The target was a DUF3781 domain-containing protein from Cytophagales, or possibly one domain of it: MKTIEIIQKEQIRDLKFCKKEVLSDEMAIRRRNFDLMRAQALGNLLKSKVNITFETADEKAYQVNTTVWAVGTEFICLKSDIHIPINSIREVD

The starting binder was a nanobody, numbered here sequentially along its chain: QVQLVESGGSLVQPGGSLRLSCAASGRTIFTFTMGWFRQAPGKEREFVAAILLFEGTTNYADSAKGRFTLSRDNTKNTVYLQMNSLKPDDTAVYYCAAGSPLTPSRRAEDYDYWGQGTQVTVSS

Predicted starting complex, target first:
Amino acid sequence: MKTIEIIQKEQIRDLKFCKKEVLSDEMAIRRRNFDLMRAQALGNLLKSKVNITFETADEKAYQVNTTVWAVGTEFICLKSDIHIPINSIREVD
Amino acid sequence: QVQLVESGGSLVQPGGSLRLSCAASGRTIFTFTMGWFRQAPGKEREFVAAILLFEGTTNYADSAKGRFTLSRDNTKNTVYLQMNSLKPDDTAVYYCAAGSPLTPSRRAEDYDYWGQGTQVTVSS
């Protein structure tokens, strides 16, 4: 079981990502896409924060509690022009 | 691109039952809602039912409530419309629709993909 380190969104700028898709199951990928779109809607309408759990290139796991500002094709955008690759995201809660 | 294939349309007597199926295939990673619309000759297409696939929340047209049940099997990317107590007014081509709305939308424009339709005829 990986230890998840809780960080602030500003610390994400210092992390290294790779192009590896961290989910192997197509249903899990589809669920992630749904959760991200819902998080964007909640953030835009209510300023609500969500927990985003993601992996970096060294396979460490991190969690951030923040508002999802936008969901693009390859990246999500958080407040303060911070980006996380969608393929690095394990869970959105 | 998503392909939708309907099946189960038939000729039935009033009061009878039918089960329609719709299977989705292709790039379904942005498909979150599936639903059914119908169109009788000379009429506009109308909403029948929709389901939000990950939550199971449903929305039914008034004409369908109490008689039709929409269910899903996410492992097969398939939705089912069980139609009971069928009436002649239910005669129509039934179209499956799929899209990315985050609610079980009644609006046809919220659906990006459509099947070719399956004919349901009640005692013609």
């Amino acid at each position: 079981m990986k230890t998840i380190e809780i960080i602030q969104k500003e610390q994400i700028r210092d992390l290294k990502f790779c192009k590896k898709e961290v989910l192997s199951d197509e249903m899990a990928i589809r669920r992630r896409n749904f959760d991200l779109m819902r998080a964007q809607a909640l953030g835009n309408l209510l300023k609500s924060k969500v927990n985003i759990t993601f992996e970096t290139a060294d396979e460490k796991a991190y969690q951030v509690n923040t508002t999802v500002w936008a969901v693009g094709t390859e990246f999500i955008c958080l407040k303060s022009d911070i980006h996380i690759p969608i393929n690095s995201i394990r869970e959105v809660d | 691109q998503v392909q939708l294939v309907e099946s189960g349309g038939s000729l039935v007597q009033p009061g009878g039952s039918l089960r329609l199926s719709c299977a989705a295939s292709g790039r379904t990673i942005f498909t979150f809602t599936m639903g059914w619309f119908r169109q009788a000759p000379g009429k506009e297409r109308e909403f029948v039912a929709a389901i939000l696939l990950f939550e199971g929340t449903t929305n039914y047209a008034d004409s369908a409530k109490g008689r039709f049940t929409l269910s899903r099997d996410n492992t097969k990317n398939t939705v089912y419309l069980q139609m009971n107590s069928l009436k002649p007014d239910d005669t129509a081509v039934y179209y499956c629709a799929a899209g990315s709305p985050l609610t079980p939308s009644r609006r046809a424009e919220d659906y990006d993909y459509w099947g070719q339709g399956t004919q349901v005829t009640v005692s013609s």

The site was a helical surface where the target's F34 and M37 lay among arginines. Binder residues T28 to F32, in CDR1, ran along target I29, R30, N33, F34 and M37. From CDR2, L52, F54 and E55 gathered around target F34, with E55 also forming a salt bridge to target R38. L102 in CDR3 rested on target F34 and M37, while framework residues N74 and N77 met target M27 and R30, respectively.

All structures and outcomes were computed rather than measured. Each design was made from, and compared with, the best one so far, called the reference.

## Design 1: T28S

When T28S was modeled, the complex was strongly destabilized. Binder T28 had packed against target R30 and hydrogen-bonded to it through the backbone, but with serine no reliable binding arrangement emerged. Serine keeps the hydroxyl and lacks the methyl group, which may have supported that packing or the shape of the loop. T28 was retained.

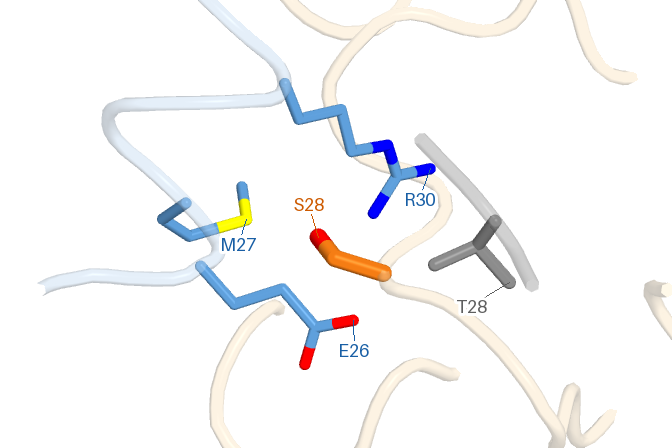
T28S overlaid on the reference pose near target E26, M27 and R30, with the old side chain gray, the new one orange and target residues blue. These views use one predicted model apiece and draw its polar contacts as dashes; the text counts only contacts that most of the models share.

## Design 2: F30W

For F30W, the predicted binding verdict was favorable. Binder F30 had touched only target N33, whereas tryptophan also reached M37 and the strand residue V71. Binder I29 gained packing against target R30 as well. The larger ring probably covered nonpolar surface that phenylalanine had left exposed. This design became the reference.

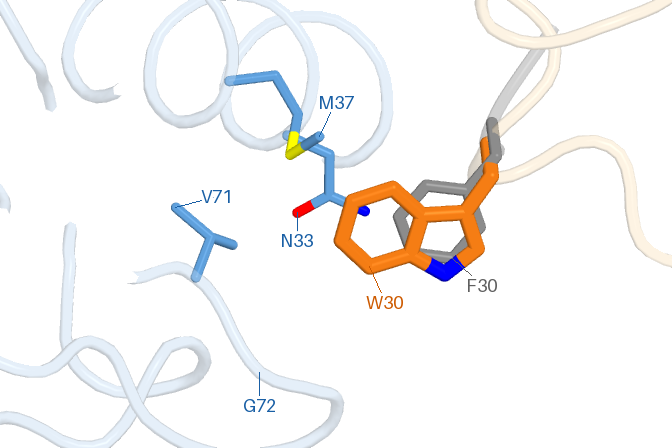
F30W with target N33, M37, V71 and G72.

## Design 3: F54L

Introducing F54L into CDR2 increased the predicted affinity. Leucine gave up the contact with target M27 but kept the packing on R30, R31 and F34 and a backbone hydrogen bond to R31. CDR1 also adjusted around target R30: binder T28 gained a hydrogen bond and F32 gained packing, while I29 lost its packing there and T31 its backbone bond. A smaller hydrophobic side chain may have let both loops settle more comfortably. The edit was carried forward.

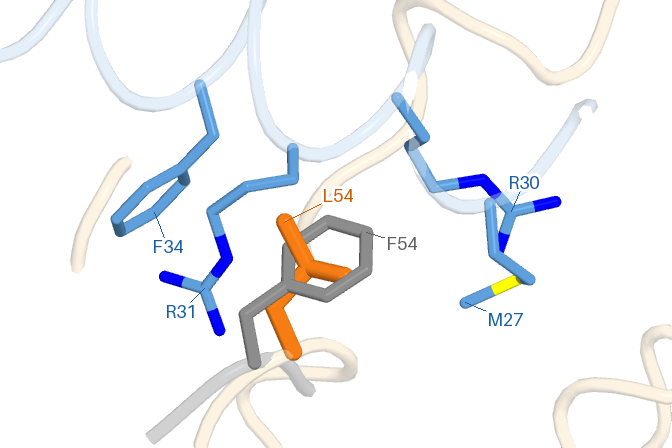
F54L with target M27, R30, R31 and F34.

## Design 4: W30S

When W30S was introduced into the reference, predicted binding was greatly weakened. Binder W30 now lay across target N33, M37, V71 and I86, and the serine variant could not be placed with confidence. A small polar side chain presumably left this mostly hydrophobic patch uncovered. W30 stayed.

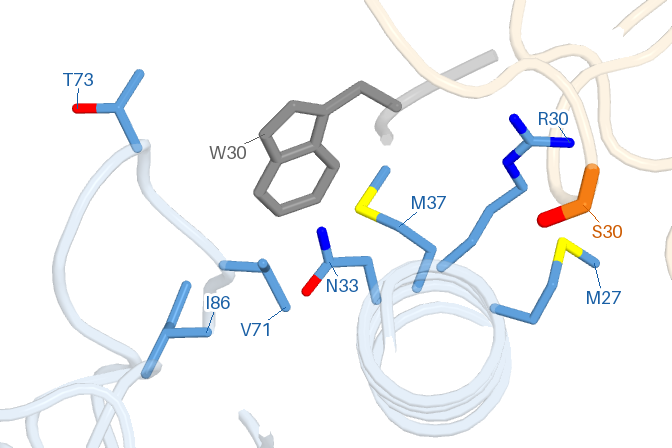
W30S overlaid on the reference pose, with target residues including N33, M37, V71 and I86.

## Design 5: L52Y, L54T and L102M

Together, L52Y, L54T and L102M seemed to diminish the modeled affinity sharply. All three binder leucines had packed on target F34, with L54 also meeting R30 and R31, and L102 meeting M37 and R38. No dependable complex was found after their replacement. Reshaping so much of the surface around one aromatic ring may have spoiled the fit, although no single edit could be blamed. None was kept.

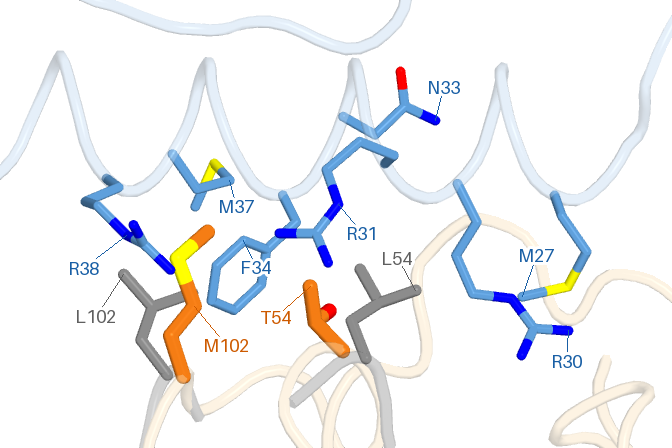
L102M and L54T overlaid on the reference pose, with target residues including R30, R31, F34, M37 and R38.

## Design 6: W30Q

Modeling W30Q gave a much less stable complex, with no well-defined orientation. Glutamine is longer than serine, but its polar amide was probably a poor substitute for a broad ring against target M37, V71 and I86. Extra reach alone did not appear to be enough, and the reference kept W30.

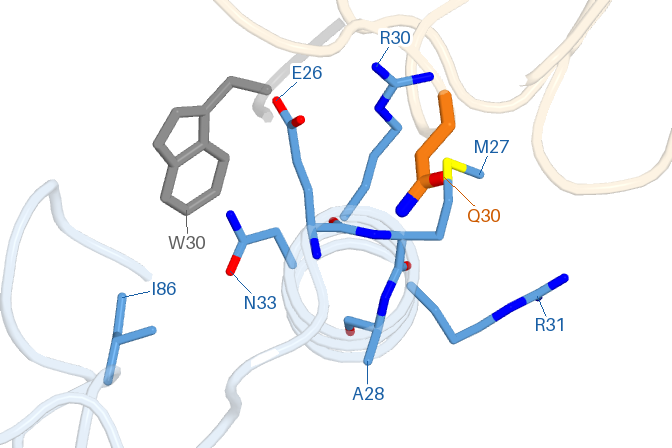
W30Q overlaid on the reference pose, with target residues including R30, N33 and I86.

## Design 7: I29Y and L102E

The computed verdict on I29Y with L102E was strongly unfavorable. Binder I29 had packed on the target's own I29 and made a backbone hydrogen bond to target N33, while binder L102 had covered target F34, M37 and R38. The variant's placement was uncertain. Tyrosine may have been too bulky, or glutamate unsuited to F34 and M37 despite the nearby positive charge of R38. Both edits were discarded.

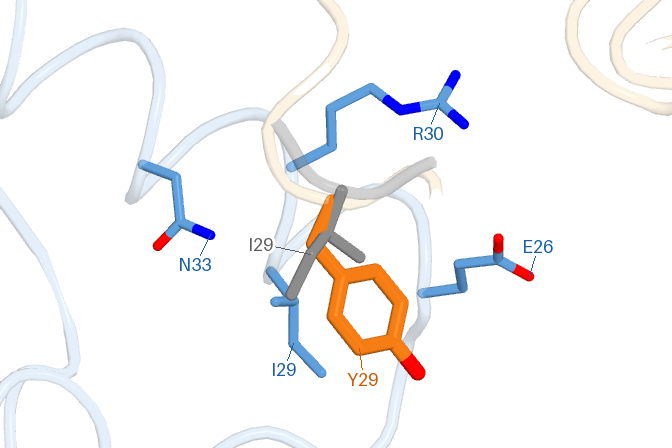
I29Y with target E26, I29, R30 and N33.

## Design 8: L52W

Introducing L52W greatly decreased the predicted affinity. Binder L52 had packed only on target F34, and with tryptophan no convincing complex formed in the model. Because binder F32, L54 and L102 already surrounded that ring, there was probably little room for a large aromatic group. L52 was retained.

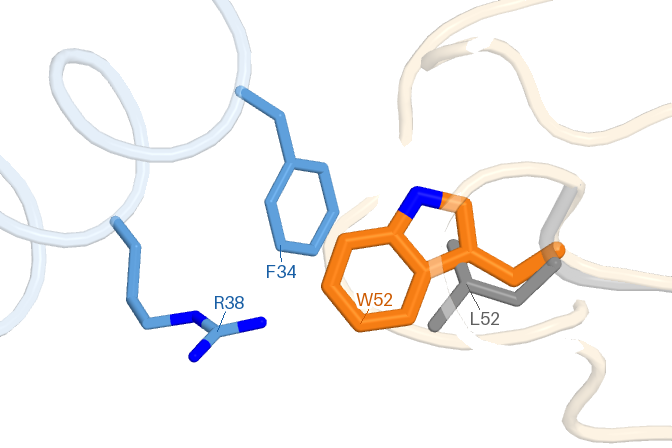
L52W overlaid on the reference pose beside target F34 and R38.

## Design 9: T31Q, F32H and L53D

With T31Q, F32H and L53D in the reference, predicted binding was far weaker. Binder T31 and L53 had only grazed target R30, whereas F32 had packed against R30, N33, F34 and M37. The variant had no trustworthy binding mode. A more polar ring at the central position 32 was one possible cause, but the three effects could not be separated. All three edits were dropped.

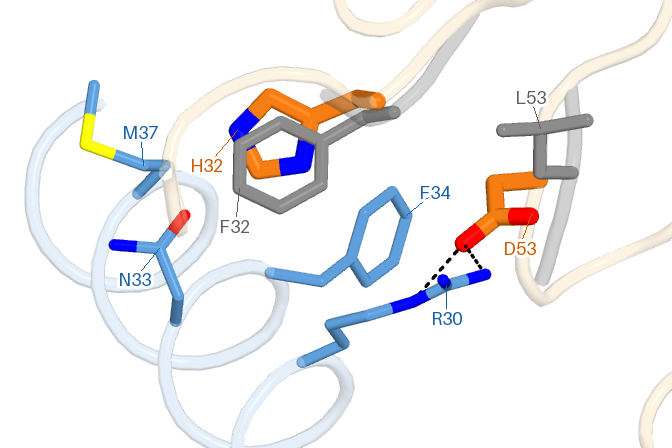
F32H and L53D with target R30, N33, F34 and M37.

## Design 10: W30L and L102W

W30L with L102W appeared to cut the modeled affinity severely, and the position of the binder was left unresolved. The pair removed a large ring from the patch at target M37, V71 and I86 and added one beside target F34, M37 and R38. Underfilling the first site or crowding the second could each have been responsible. The reference was unchanged.

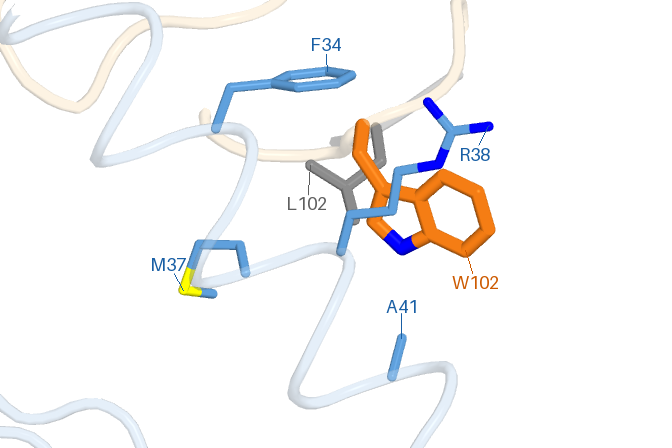
L102W with target F34, M37, R38 and A41.

## Design 11: T31Q

When T31Q was modeled alone, the complex was heavily destabilized and could not be reliably assembled. Binder T31 had made only marginal contact with target R30, so the contacts did not explain the loss. Threonine's branch close to the backbone may have helped shape CDR1. This edit could by itself have accounted for design 9, and it was set aside.

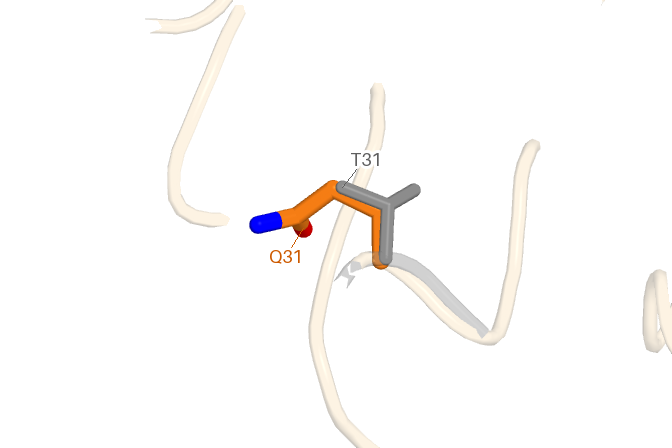
T31Q overlaid on the reference pose, with no target residue close enough to be drawn.

## Design 12: L54E

For L54E, the predicted verdict was highly unfavorable. A glutamate near target R30 and R31 might have offered salt bridges, yet no credible complex resulted. Binder L54 had packed on those arginines and on target F34. Arginine has a hydrocarbon stem beneath its charged tip, and this site seemed to favor nonpolar packing over charge pairing. L54 stayed.

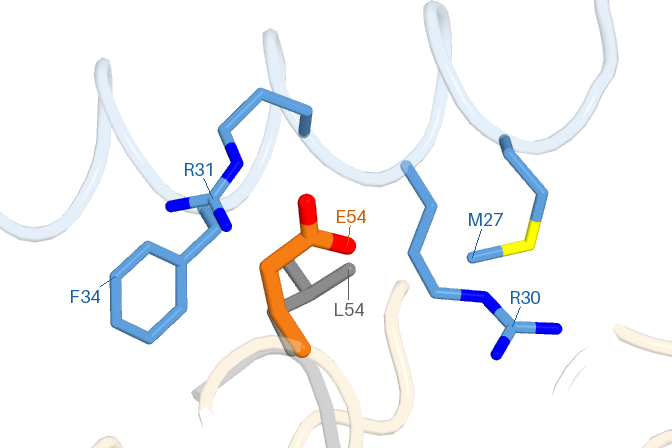
L54E overlaid on the reference pose near target M27, R30, R31 and F34.

## Design 13: L52D

Introducing L52D left the predicted affinity essentially unchanged. Aspartate lost leucine's packing on target F34 and made no persistent contact of its own. Meanwhile, binder T31 regained its backbone hydrogen bond to target R30, and binder L53 packed on the same arginine, perhaps in compensation. Position 52 thus seemed to tolerate a lost contact better than the added bulk of tryptophan. The edit was not adopted.

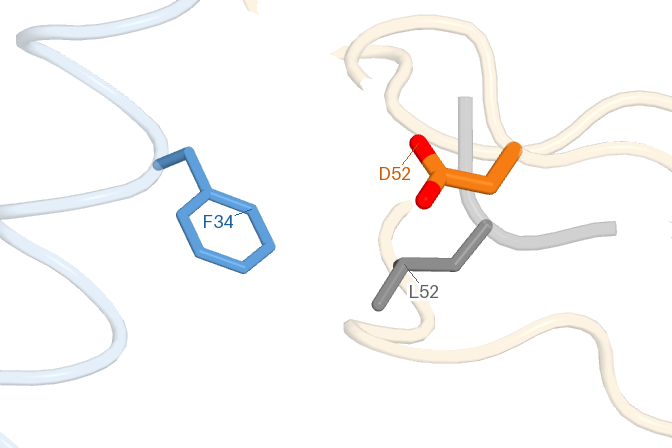
L52D beside target F34.

## Design 14: T31I, T33V and D110E

When T31I, T33V and D110E were introduced together, predicted binding improved. Binder I31 only brushed target R30, as threonine had, and binder positions 33 and 110 had no lasting target contact before or after. The contacts therefore offered no explanation, and no one edit could be credited. Isoleucine and valine both keep threonine's branching while dropping its hydroxyl, so an effect on the loop itself was conceivable. This design became the reference.

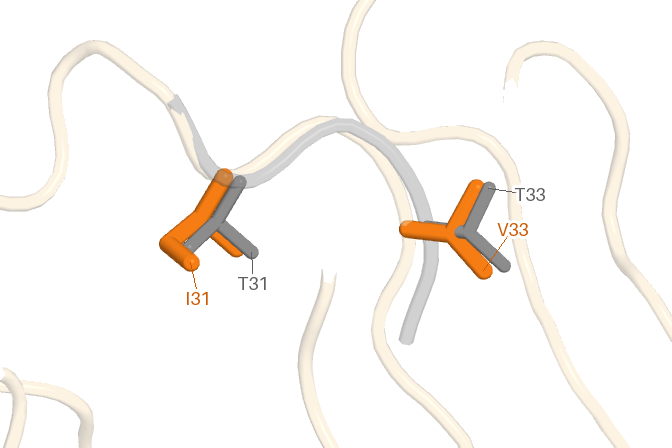
T31I and T33V, with no target residue close enough to be drawn.

## Design 15: L102Y

L102Y seemed to diminish the computed affinity greatly. Tyrosine in CDR3 hydrogen-bonded to the backbone of target M37 and packed on M37, R38 and A41, but it lost leucine's contact with F34. The longer side chain had apparently traded the center of the site for its edge, and the new hydrogen bond did not repay the loss. L102 was retained.

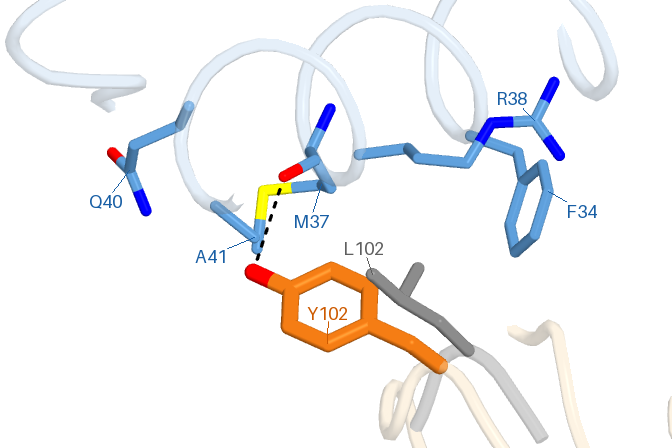
L102Y with target F34, M37, R38, Q40 and A41.

## Design 16: I29M

In the model, I29M markedly destabilized the complex. Binder I29 had packed on target I29 and bonded to target N33 through the backbone. Methionine did neither and lay against target M37 instead, while binder T28 lost a hydrogen bond it had been making to target E26. This change of partners suggested that CDR1 had shifted along the helix into a poorer position. The edit was discarded.

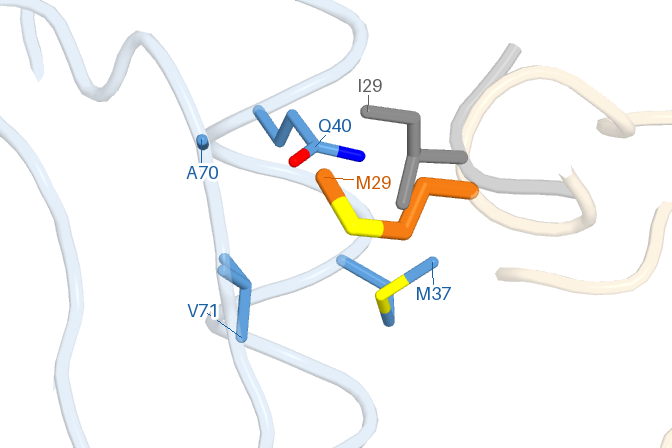
I29M with the old binder overlaid on the new pose, near target M37, Q40, A70 and V71.

## Design 17: F32I

The predicted binding verdict on F32I was strongly unfavorable. Binder F32 had spanned target R30, N33, F34 and M37, and with isoleucine no clear binding arrangement remained. Since both side chains are hydrophobic, the size and flat shape of the ring were probably what suited this stretch of helix. F32 stayed.

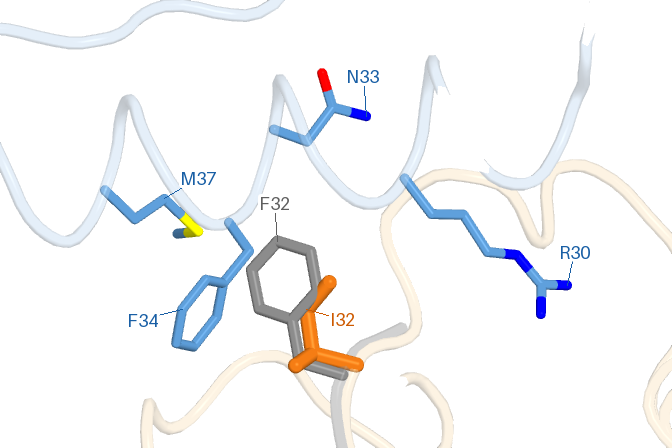
F32I with target R30, N33, F34 and M37.

## Design 18: I29S, W30F and L54F

Introducing I29S, W30F and L54F lowered the predicted affinity by a wide margin. Binder S29 kept the backbone hydrogen bond to target N33 but lost the packing on target I29. Binder F30 touched only target N33, giving up M37, V71 and I86. Binder F54 recovered target M27, while binder F32 lost target R30. Reversing the edits of designs 2 and 3 plausibly contributed, although the effect of serine was not isolated. The reference stood.

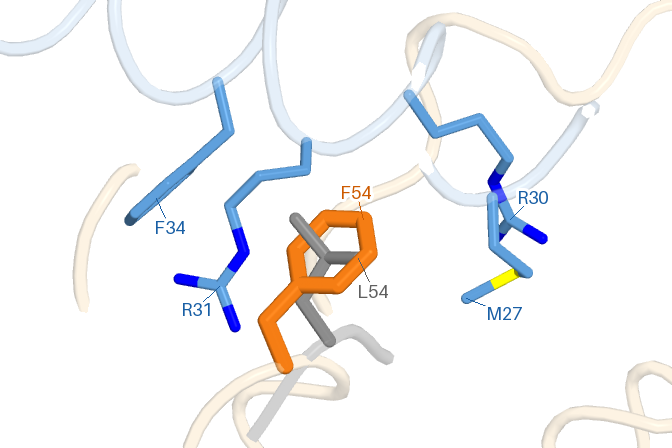
L54F with target M27, R30, R31 and F34.

## Design 19: I29S and D112Q

When I29S and D112Q were introduced into the reference, predicted binding improved. Binder S29 gave up the packing on target I29 but kept the backbone bond to target N33 and added a further hydrogen bond to it, a pairing well suited to a hydroxyl and an amide. Binder position 112 had no stable target contact in either form, and binder L52 lost its packing on target F34. The new bond may have helped, but the two edits were not tested apart. Both were kept, and the result suggested that serine had not been the main liability in design 18.

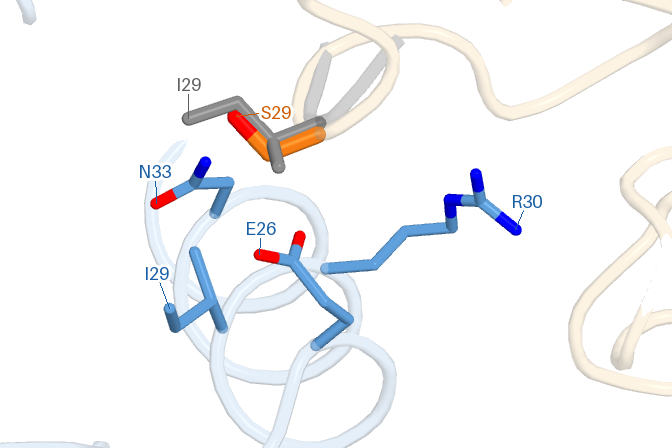
I29S with target E26, I29, R30 and N33.

## What the predictions favored

Design 19 was the best overall, with a confidently modeled interface and far better predicted binding than the start. It carried I29S, F30W, T31I, T33V, F54L, D110E and D112Q: QVQLVESGGSLVQPGGSLRLSCAASGRTSWIFVMGWFRQAPGKEREFVAAILLLEGTTNYADSAKGRFTLSRDNTKNTVYLQMNSLKPDDTAVYYCAAGSPLTPSRRAEEYQYWGQGTQVTVSS

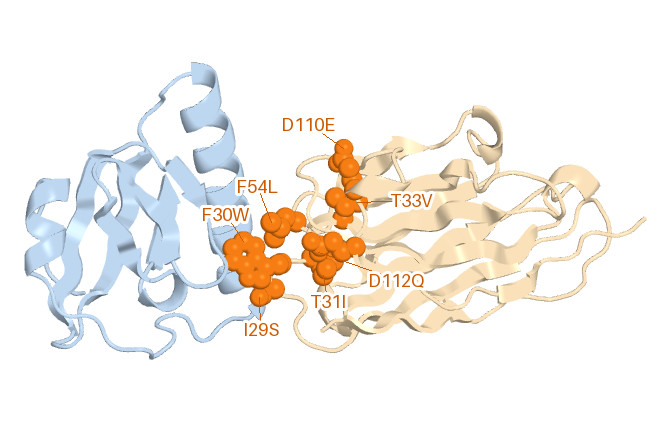
The final complex, with the target pale blue, the binder pale orange and side chains that differ from the start shown as orange spheres.

The predictions favored a hydrophobic core built on four binder positions. Position 30 did best with a large tryptophan ring that reached across target N33 and M37 to V71 and I86. Position 32 called for phenylalanine against target R30, N33, F34 and M37. Positions 54 and 102 suited compact leucines that both met target F34, the first also packing on R30 and R31 and the second on M37 and R38.

Around this core, the best model held CDR1 to the helix with hydrogen bonds. Binder T28 and the backbone of I31 bonded to target R30, as did framework N77, while binder S29 bonded to target N33. Threonine was preferred to serine at position 28, and position 31 accepted branched threonine or isoleucine but not glutamine.

The edits to avoid were those that put small or polar side chains at binder position 30, removed the ring at 32, or placed a negative charge at 54 on account of the nearby arginines. Methionine at 29, tryptophan at 52 and tyrosine at 102 were also strongly disfavored. Added bulk was predicted to pay off at position 30, where nonpolar target surface lay within reach, but not in the close quarters around target F34.